The antibody Fv described here covers a largely helical surface of the bacterial protein XisI, formed by a helix near the N-terminus and a second helix from later in the chain. The surface mixes charged side chains with small nonpolar patches.

Target sequence: MEGMNYPELVKTVLARHTEYHASKGTEKELIFDCERNSYLVVHVGWENNERAYGTIIHVDIRDGKIWIQRDFTEEGVASELVDLGVPKTDIVLGFKPPYMRQFTDFASV

Starting design: VH: QVQLVQSGAEVKKPGASVKVSCKAFGYTFTDSVMHWVRQAPGQGLEWVGWIIPEDGETRYAQKFQGRVTMTRDTSISTAYMELSRLRSDDTAVYYCARGNKKKLGALDSWGQGTMVTVSS VL: DIQMTQSPSSVSASVGDRVTIACQASQYILLLLNWYQQRPGKAPQLLIYAAAVLQSGVPSRFSGSGSGTDFTLTINSLQPEDFATYYCQQSRSQPLTFGGGTKLEIK

Co-folded model of the target and the binder:
């Protein structure tokens, strides 16, 4: 898709992941740092008197590419972006060690 | 290849109930959300609600809360919408529509519509 | 609830014209904006999802743009089959809401 606004597309995909209920007593928070192009979904709350806290999704945009630093979703953020027209060569699986990225269809850097 | 086939037109009196069916073909029924949308004659589109066929979870527009019930039978890939205590302003074409998760929930396949006429 | 305002409510145009239809959301909806075409007597059909992604089988003369609150559907080189009513719809939050529609008529 020529002329795609990657920041808005990433924010859109992440926002969809907050529409489902988290466990009772928890919520999913969107944290968008538009100046640094870092976009997060964070699970926050309490379950059975235990702290529920962690980053579910972390995406950075660097040099025109979408870096997926963390993805604990079943759907897969990379797959969702590809389905929306993002070329695989514009996506980096940042959660994989650099040497393993060559064995995927995605970009190494 | 995706197809949604709805039950036939209904004529009802005020105060009655109507149940519209929507049979899905060409995709895994439990992998998508089924929406219901209505259109009064000469009017725009109005969302009624949705059902998740996998577990039966529903969500209804506030306007219909208490009068609408959405159900499904996964063994025959069929969704149902029942509207009770019908009024003349419920006269409309009722559509089922598939919400496609890969298209961010867009309604990418629609049934042919079921005309429900409520008249005394 | 997120209100969707479409303009114009109707437009008269000739075959070959370029037509634009505007849709405004009352709240920020990112790219969660869909466009549907409804020909007379037919069910709506998806044209565009995610503001700008064409549904399979939709001619390239259709395009969508915008994000946030202001969105546009553009039809380049209008064809006879394009005379229909067009609806935008947001899927950012429930209830899902549609614009009031834009009826495109032949001049």
């Amino acid at each position: 898709m020529e002329g795609m606004n990657y920041p808005e597309l990433v924010k859109t995909v992440l926002a969809r992941h907050t529409e489902y209920h988290a466990s009772k007593g928890t919520e999913k928070e969107l944290i968008f740092d538009c100046e640094r192009n870092s976009y997060l979904v964070v699970h926050v709350g309490w379950e059975n008197n235990e702290r529920a806290y962690g980053t579910i999704i972390h995406v950075d945009i660097r040099d025109g590419k979408i870096w997926i630093q963390r993805d604990f979703t079943e759907e897969g953020v990379a797959s969702e972006l590809v389905d929306l027209g993002v070329p695989k060569t514009d996506i980096v699986l940042g959660f994989k060690p650099p040497y393993m990225r060559q064995f995927t269809d995605f970009a190494s850097v | 290849q995706v197809q949604l086939v709805q039950s036939g037109a209904e004529v009802k009196k005020p105060g009655a109930s109507v149940k519209v069916s929507c049979k899905a073909f060409g995709y895994t029924f439990t992998d998508s959300v089924m929406h219901w949308v209505r259109q009064a004659p000469g009017q725009g589109l109005e969302w009624v609600g949705w059902i998740i066929p996998e577990d039966g979870e529903t969500r209804y527009a506030q306007k219909f809360q208490g009068r609408v019930t959405m159900t499904r039978d996964t063994s025959i890939s069929t969704a149902y919408m029942e509207l009770s205590r019908l009024r003349s302003d419920d006269t409309a074409v009722y559509y089922c529509a598939r919400g496609n998760k890969k298209k961010l929930g867009a309604l990418d396949s629609w049934g042919q519509g079921t005309m429900v006429t409520v008249s005394s | 609830d997120i209100q969707m305002t479409q303009s114009p409510s109707s437009v008269s145009a000739s075959v070959g014209d370029r037509v634009t239809i505007a849709c405004q959301a009352s709240q920020y909806i990112l790219l969660l904006l869909n466009w549907y075409q409804q020909r007379p007597g037919k069910a709506p059909q998806l044209l565009i999802y995610a503001a700008a992604v064409l549904q399979s089988g939709v001619p390239s003369r259709f395009s969508g743009s915008g994000s946030g609150t202001d969105f546009t559907l553009t039809i380049n080189s209008l064809q006879p089959e394009d005379f229909a009513t067009y609806y935008c719809q947001q899927s950012r939050s429930q209830p899902l809401t549609f614009g009031g529609g834009t009826k495109l008529e032949i001049k």

All structures and binding effects described here are computed predictions, and none has been measured. Numbering is sequential along each chain and follows no antibody scheme. Binder residues are labelled heavy or light, and unlabelled residues belong to the target. Each round is built on and compared with the baseline, the best design so far.

Round 1 makes the edit light S91T in CDR-L3, where the serine grazes E19. The variant scores about level with the baseline and is not kept. The threonine grazes R16 instead, so its extra methyl group appears to find little to pack against.

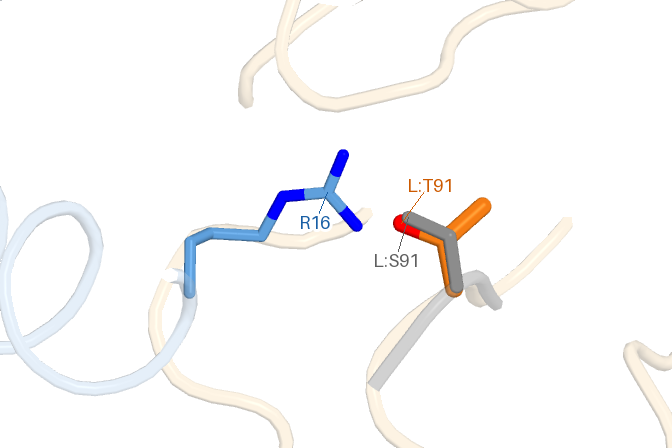
Light S91T is shown beside target R16, with the old side chain in gray, the new one in orange and target residues in blue. The close-ups each come from a single predicted structure, whose polar contacts are dashed; the text counts only contacts that most of the models share.

Round 2 introduces heavy G105K in CDR-H3, replacing a glycine in marginal contact with R16. The result is essentially a tie, and the glycine stays. The lysine forms a salt bridge with E19, but the cost of desolvating and ordering a long charged side chain may cancel the benefit.

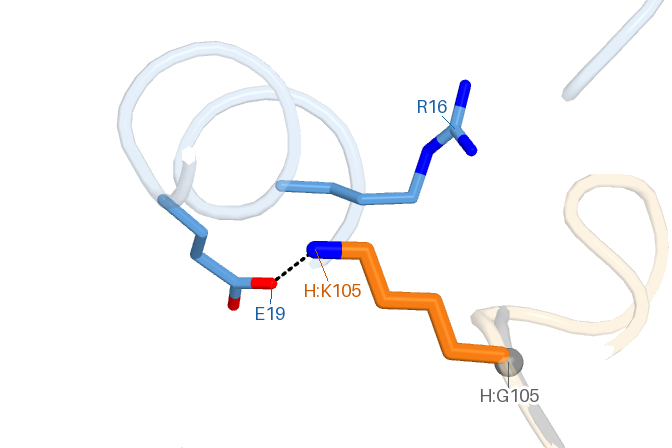
Heavy G105K is shown with target R16 and E19.

In round 3, light L32H replaces a CDR-L1 leucine that lies against T12 and R16. This design scores far below the baseline. The histidine retains T12 but loses R16, and heavy L104 loses its backbone hydrogen bond to R16. New contacts from heavy K101 to R16, heavy K102 to D83 and heavy L104 to T12 do not compensate. A polar ring probably fits the aliphatic stem of R16 less well than leucine does.

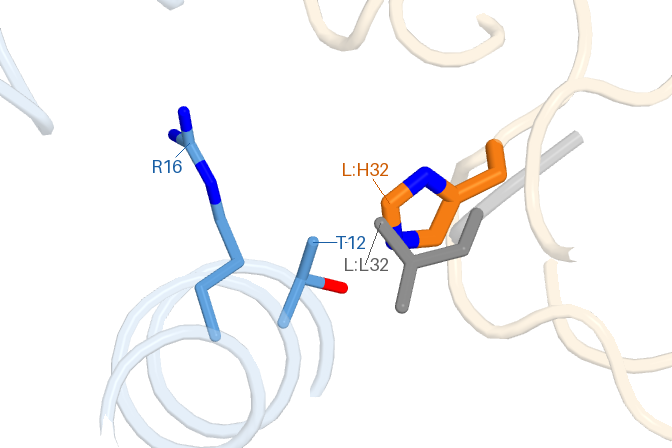
Light L32H is shown with target T12 and R16.

Round 4 tests light L30N, at a CDR-L1 leucine resting on K11 and T12. It falls far below the baseline. The prediction yields no reliable bound arrangement, so the asparagine's contacts cannot be assigned. A short amide is plausibly a poor cover for the hydrocarbon portions of lysine and threonine.

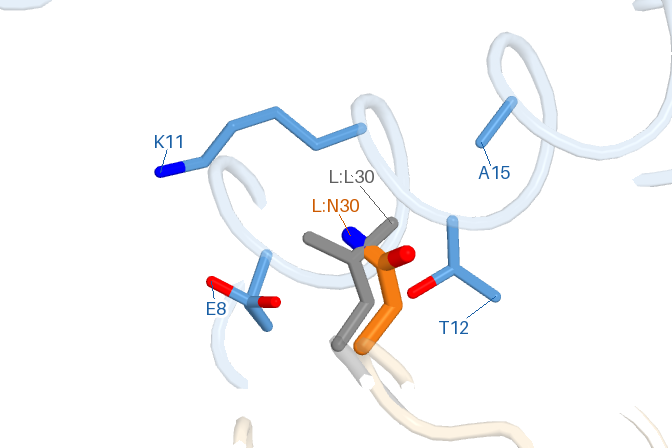
Light L30N is shown with target E8, K11, T12 and A15.

Round 5 combines heavy K101L in CDR-H3 with light A52S in CDR-L2. Neither original residue holds a stable contact with the target. The pair scores on a par with the baseline and is set aside. The leucine only brushes Y20 and the serine finds no steady partner, which suggests that little new surface is buried.

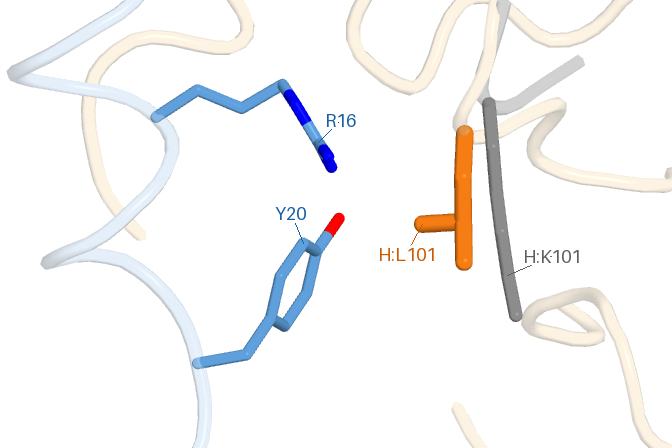
Heavy K101L is shown with target R16 and Y20.

Round 6 applies light A52S alone, at the same noncontacting alanine. There is no appreciable change, and the baseline stands. Although light Y28 gains packing against E8, the serine still has no lasting target contact, and its hydroxyl presumably adds nothing to the interface.

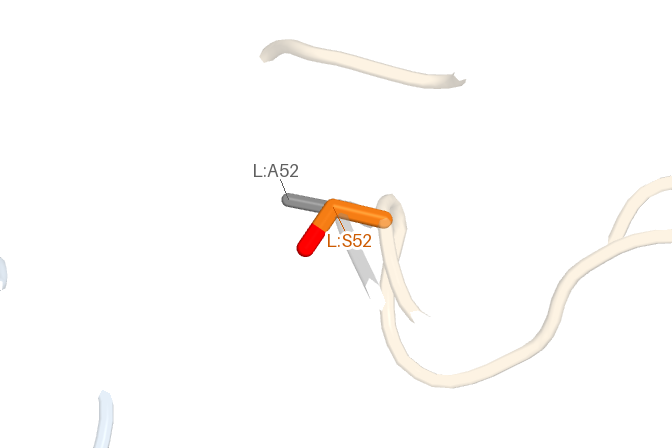
Light A52S is shown, with no target residue near enough to be drawn.

Round 7 pairs light Y49N, at a framework tyrosine packed against L84, with light V53K, at a CDR-L2 valine that just reaches L84. The design scores above the baseline, and both edits are carried forward. The asparagine makes no steady contact, while the lysine donates a hydrogen bond to the backbone of D83. Heavy K102 also gains a hydrogen bond to S79, and light Y28 packs against E8. Either the new polar contact or the removal of a bulky ring could help the binder settle on this helix, and this round cannot separate the two.

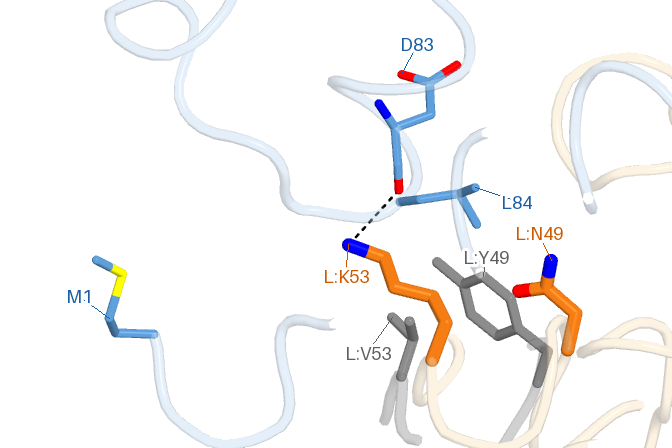
Light V53K and light Y49N are shown with target M1, D83 and L84.

In round 8, heavy K102R alters a CDR-H3 lysine that has a hydrogen bond to S79 and a salt bridge with D83. Scoring above the baseline, this variant takes its place. The arginine keeps the salt bridge and gives up the bond to S79. Its planar guanidinium group may pair with the carboxylate more favorably, though the contacts alone do not explain the gain.

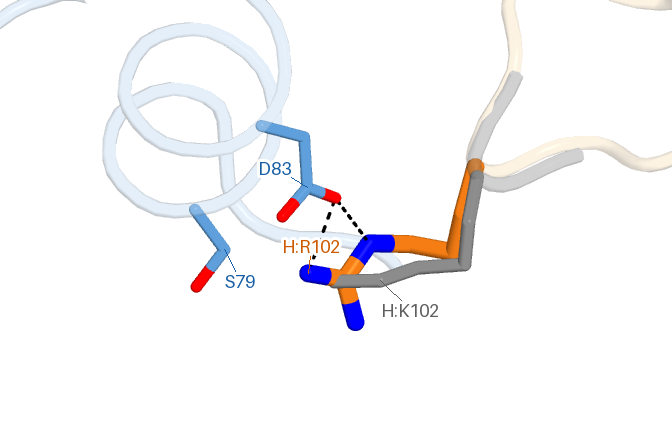
Heavy K102R is shown with target S79 and D83.

Round 9 makes light L31H in CDR-L1. The leucine sits against E8, L9 and T12 and has a backbone hydrogen bond to T12. The edit scores below the baseline and is dropped. Histidine preserves the contacts with E8 and T12 and adds a hydrogen bond to T12, but it no longer packs against L9. The nonpolar contact seems to be worth more than the added polar one.

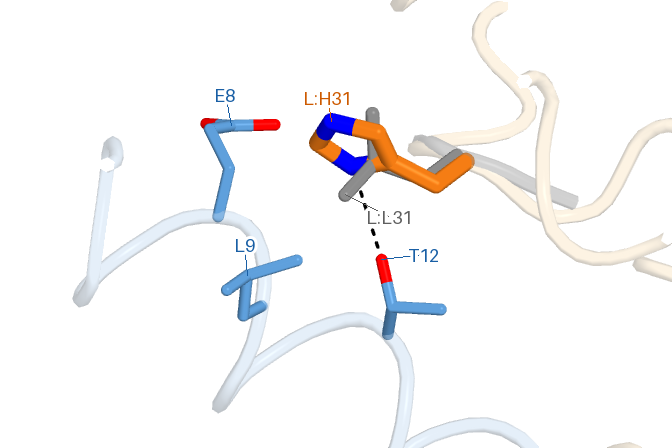
Light L31H is shown with target E8, L9 and T12.

Round 10 places a leucine at the glycine that skims R16, through heavy G105L. The design roughly matches the baseline and is not adopted. The leucine packs against R16 and Y20, heavy I52 reaches H21, and light Q94 bonds to the backbone of E19. However, R16 loses its backbone hydrogen bonds with heavy L104 and light S91, along with its packing against light L32. The gains and losses apparently offset each other.

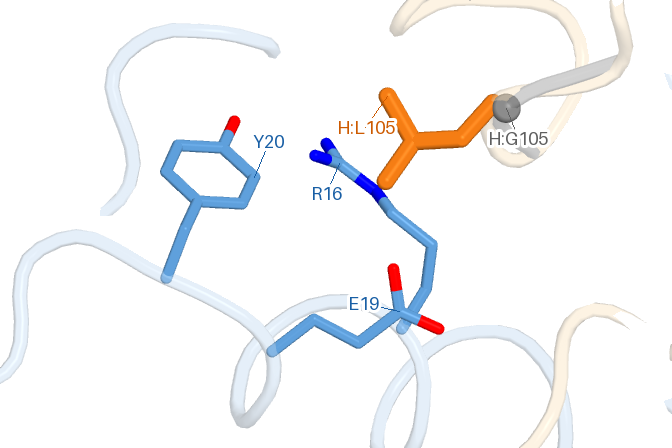
Heavy G105L is shown with target R16, E19 and Y20.

Round 11 tests light Q94S, shortening a CDR-L3 glutamine that is hydrogen-bonded to E19. It scores above the baseline and is retained. Serine also bonds to E19, and heavy R102 gains packing against E75. A likely advantage is that the shorter side chain reaches the same partner with less flexibility to lose.

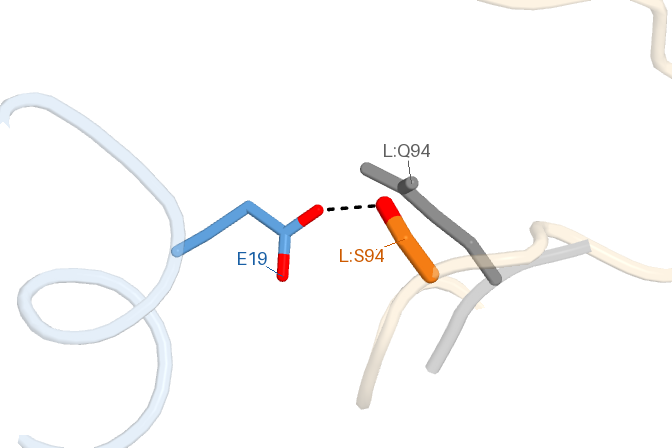
Light Q94S is shown with target E19.

Round 12 replaces two acidic residues of CDR-H2 through heavy D55L and heavy E57M. The aspartate lightly touches H21, and the glutamate has a hydrogen bond to the H21 backbone. Together the edits score far below the baseline. The leucine has no stable contact, the methionine lies against Y20 and H21 without the hydrogen bond, and heavy R102 leaves E75. Loss of that bond or of the negative charges may be responsible, but neither edit is isolated.

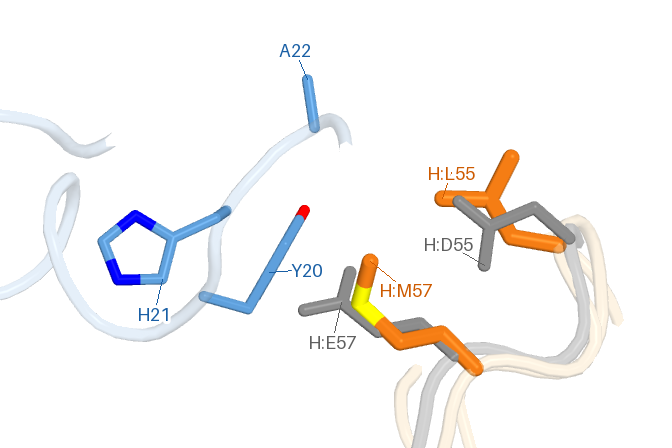
Heavy E57M and heavy D55L are shown with target Y20, H21 and A22.

In round 13, light K53V restores the original valine in place of the lysine bonded to the D83 backbone. The outcome is about even with the baseline, which keeps the lysine. Valine makes only glancing contact with D83 and L84, while heavy R59 gains a salt bridge with E19. The lysine thus looks dispensable, which points toward light Y49N as the useful edit of round 7, although the baseline has since changed.

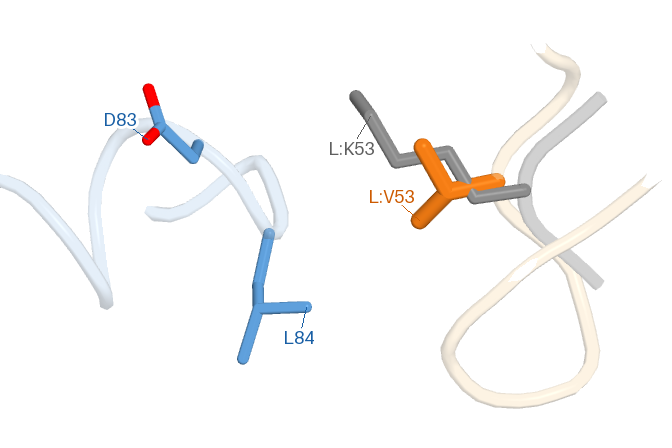
Light K53V is shown with target D83 and L84.

Round 14 introduces heavy L104I in CDR-H3, where the leucine packs against V13, R16 and L84 and has a backbone hydrogen bond to R16. The variant lands far below the baseline. Isoleucine still meets R16 and L84 but loses V13 and the hydrogen bond, and light R92 comes away from A15. Branching next to the backbone probably limits its reach between the helices and shifts the loop.

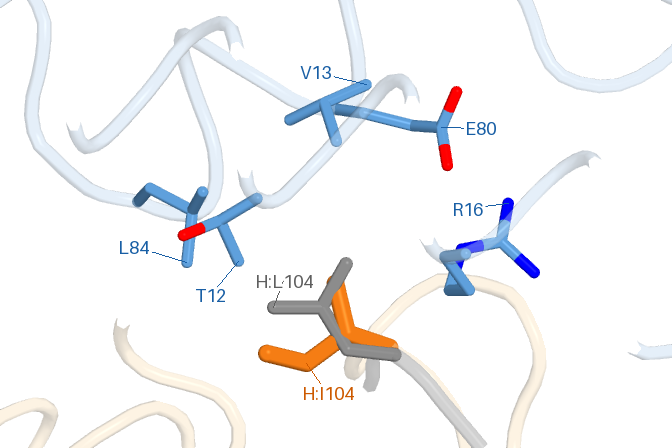
Heavy L104I is shown with target T12, V13, R16, E80 and L84.

Round 15 makes light L30Q, at the leucine covering K11 and T12. The score is below that of the baseline, and the leucine stays. Glutamine packs against the same residues, though heavy R102 loses its contact with E75. Taken with round 4, this suggests that the site prefers a nonpolar side chain and that the longer amide imitates leucine better than the shorter one.

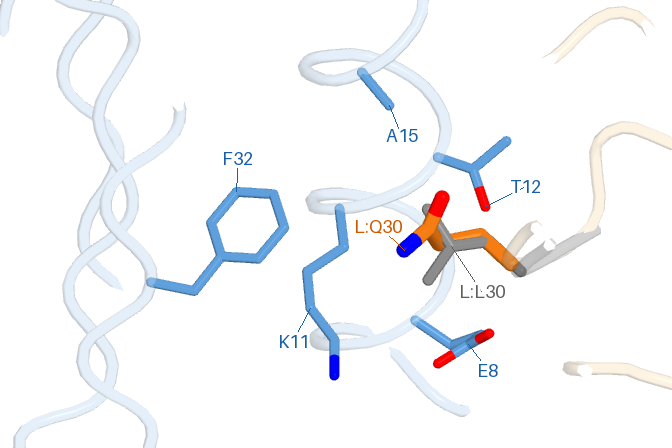
Light L30Q is shown with target E8, K11, T12, A15 and F32.

Round 16 repeats heavy G105K on the current baseline, where the glycine still only skims R16. Here it scores far below the baseline. The lysine lies against R16, E19 and Y20 without the salt bridge of round 2, and R16 loses the same contacts with heavy L104, light L32 and light S91 as in round 10. Leucine may have repaid those losses with new contacts elsewhere, which lysine does not supply. An edit tolerated in one design can therefore be costly in a later one.

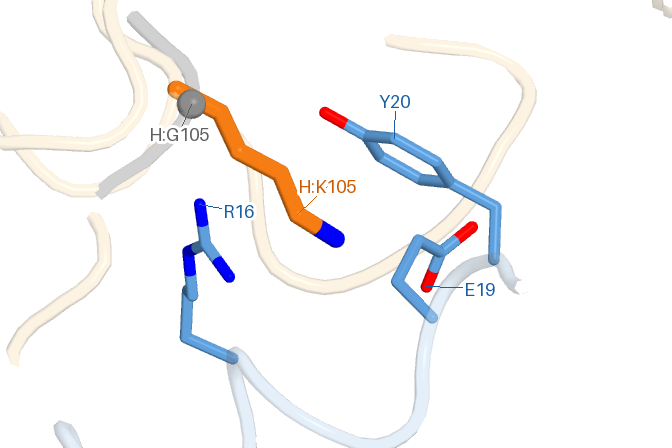
Heavy G105K is shown with target R16, E19 and Y20.

Round 17 tests light K53H, again at the lysine bonded to the D83 backbone. It scores much the same as the baseline and is not kept. Histidine trades the hydrogen bond for packing against L84. Since lysine, valine and histidine fare alike, this position appears permissive.

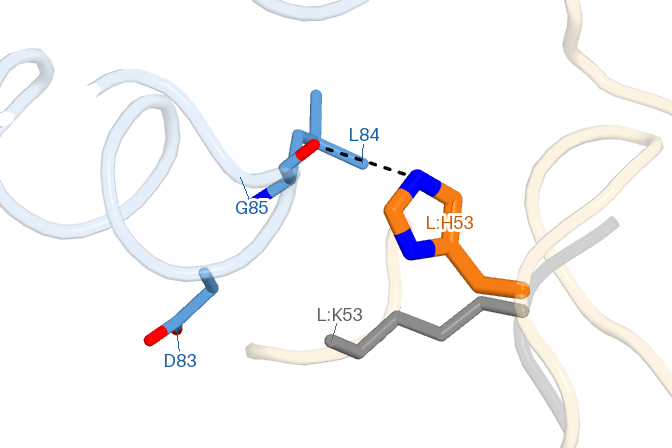
Light K53H is shown with target D83, L84 and G85.

The best design is the baseline established in round 11, carrying heavy K102R with light Y49N, V53K and Q94S. It scores far above the starting design, and its interface is predicted with confidence.

Final design: VH: QVQLVQSGAEVKKPGASVKVSCKAFGYTFTDSVMHWVRQAPGQGLEWVGWIIPEDGETRYAQKFQGRVTMTRDTSISTAYMELSRLRSDDTAVYYCARGNKRKLGALDSWGQGTMVTVSS VL: DIQMTQSPSSVSASVGDRVTIACQASQYILLLLNWYQQRPGKAPQLLINAAAKLQSGVPSRFSGSGSGTDFTLTINSLQPEDFATYYCQQSRSSPLTFGGGTKLEIK

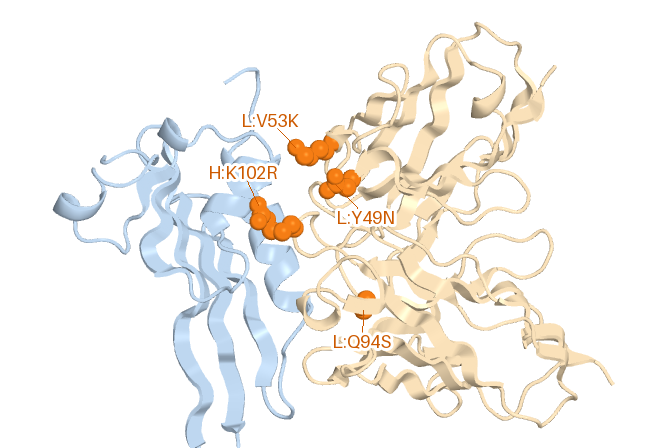
The whole final complex is shown with the target in pale blue, the binder in pale orange and the side chains that differ from the start as orange spheres.

For this surface of XisI, the predictions favor a core of leucines. Light L30, L31 and L32 cover the helix from E8 to R16, and heavy L104 spans V13, R16 and L84. Polar replacements in that light-chain stretch are disfavored, and at heavy 104 even isoleucine is a poor substitute, so shape seems to matter as well as hydrophobicity.

Around the core, the predictions favor arginine at heavy 102 opposite D83 and a short hydrogen-bonding serine at light 94 opposite E19. They also support keeping the acidic pair heavy D55 and E57 near H21, and probably asparagine over tyrosine at light 49. Light 52 and 53 accept the alternatives tried. Heavy 105 is best left as glycine, since larger side chains bring no predicted gain and can displace the contacts that surround R16.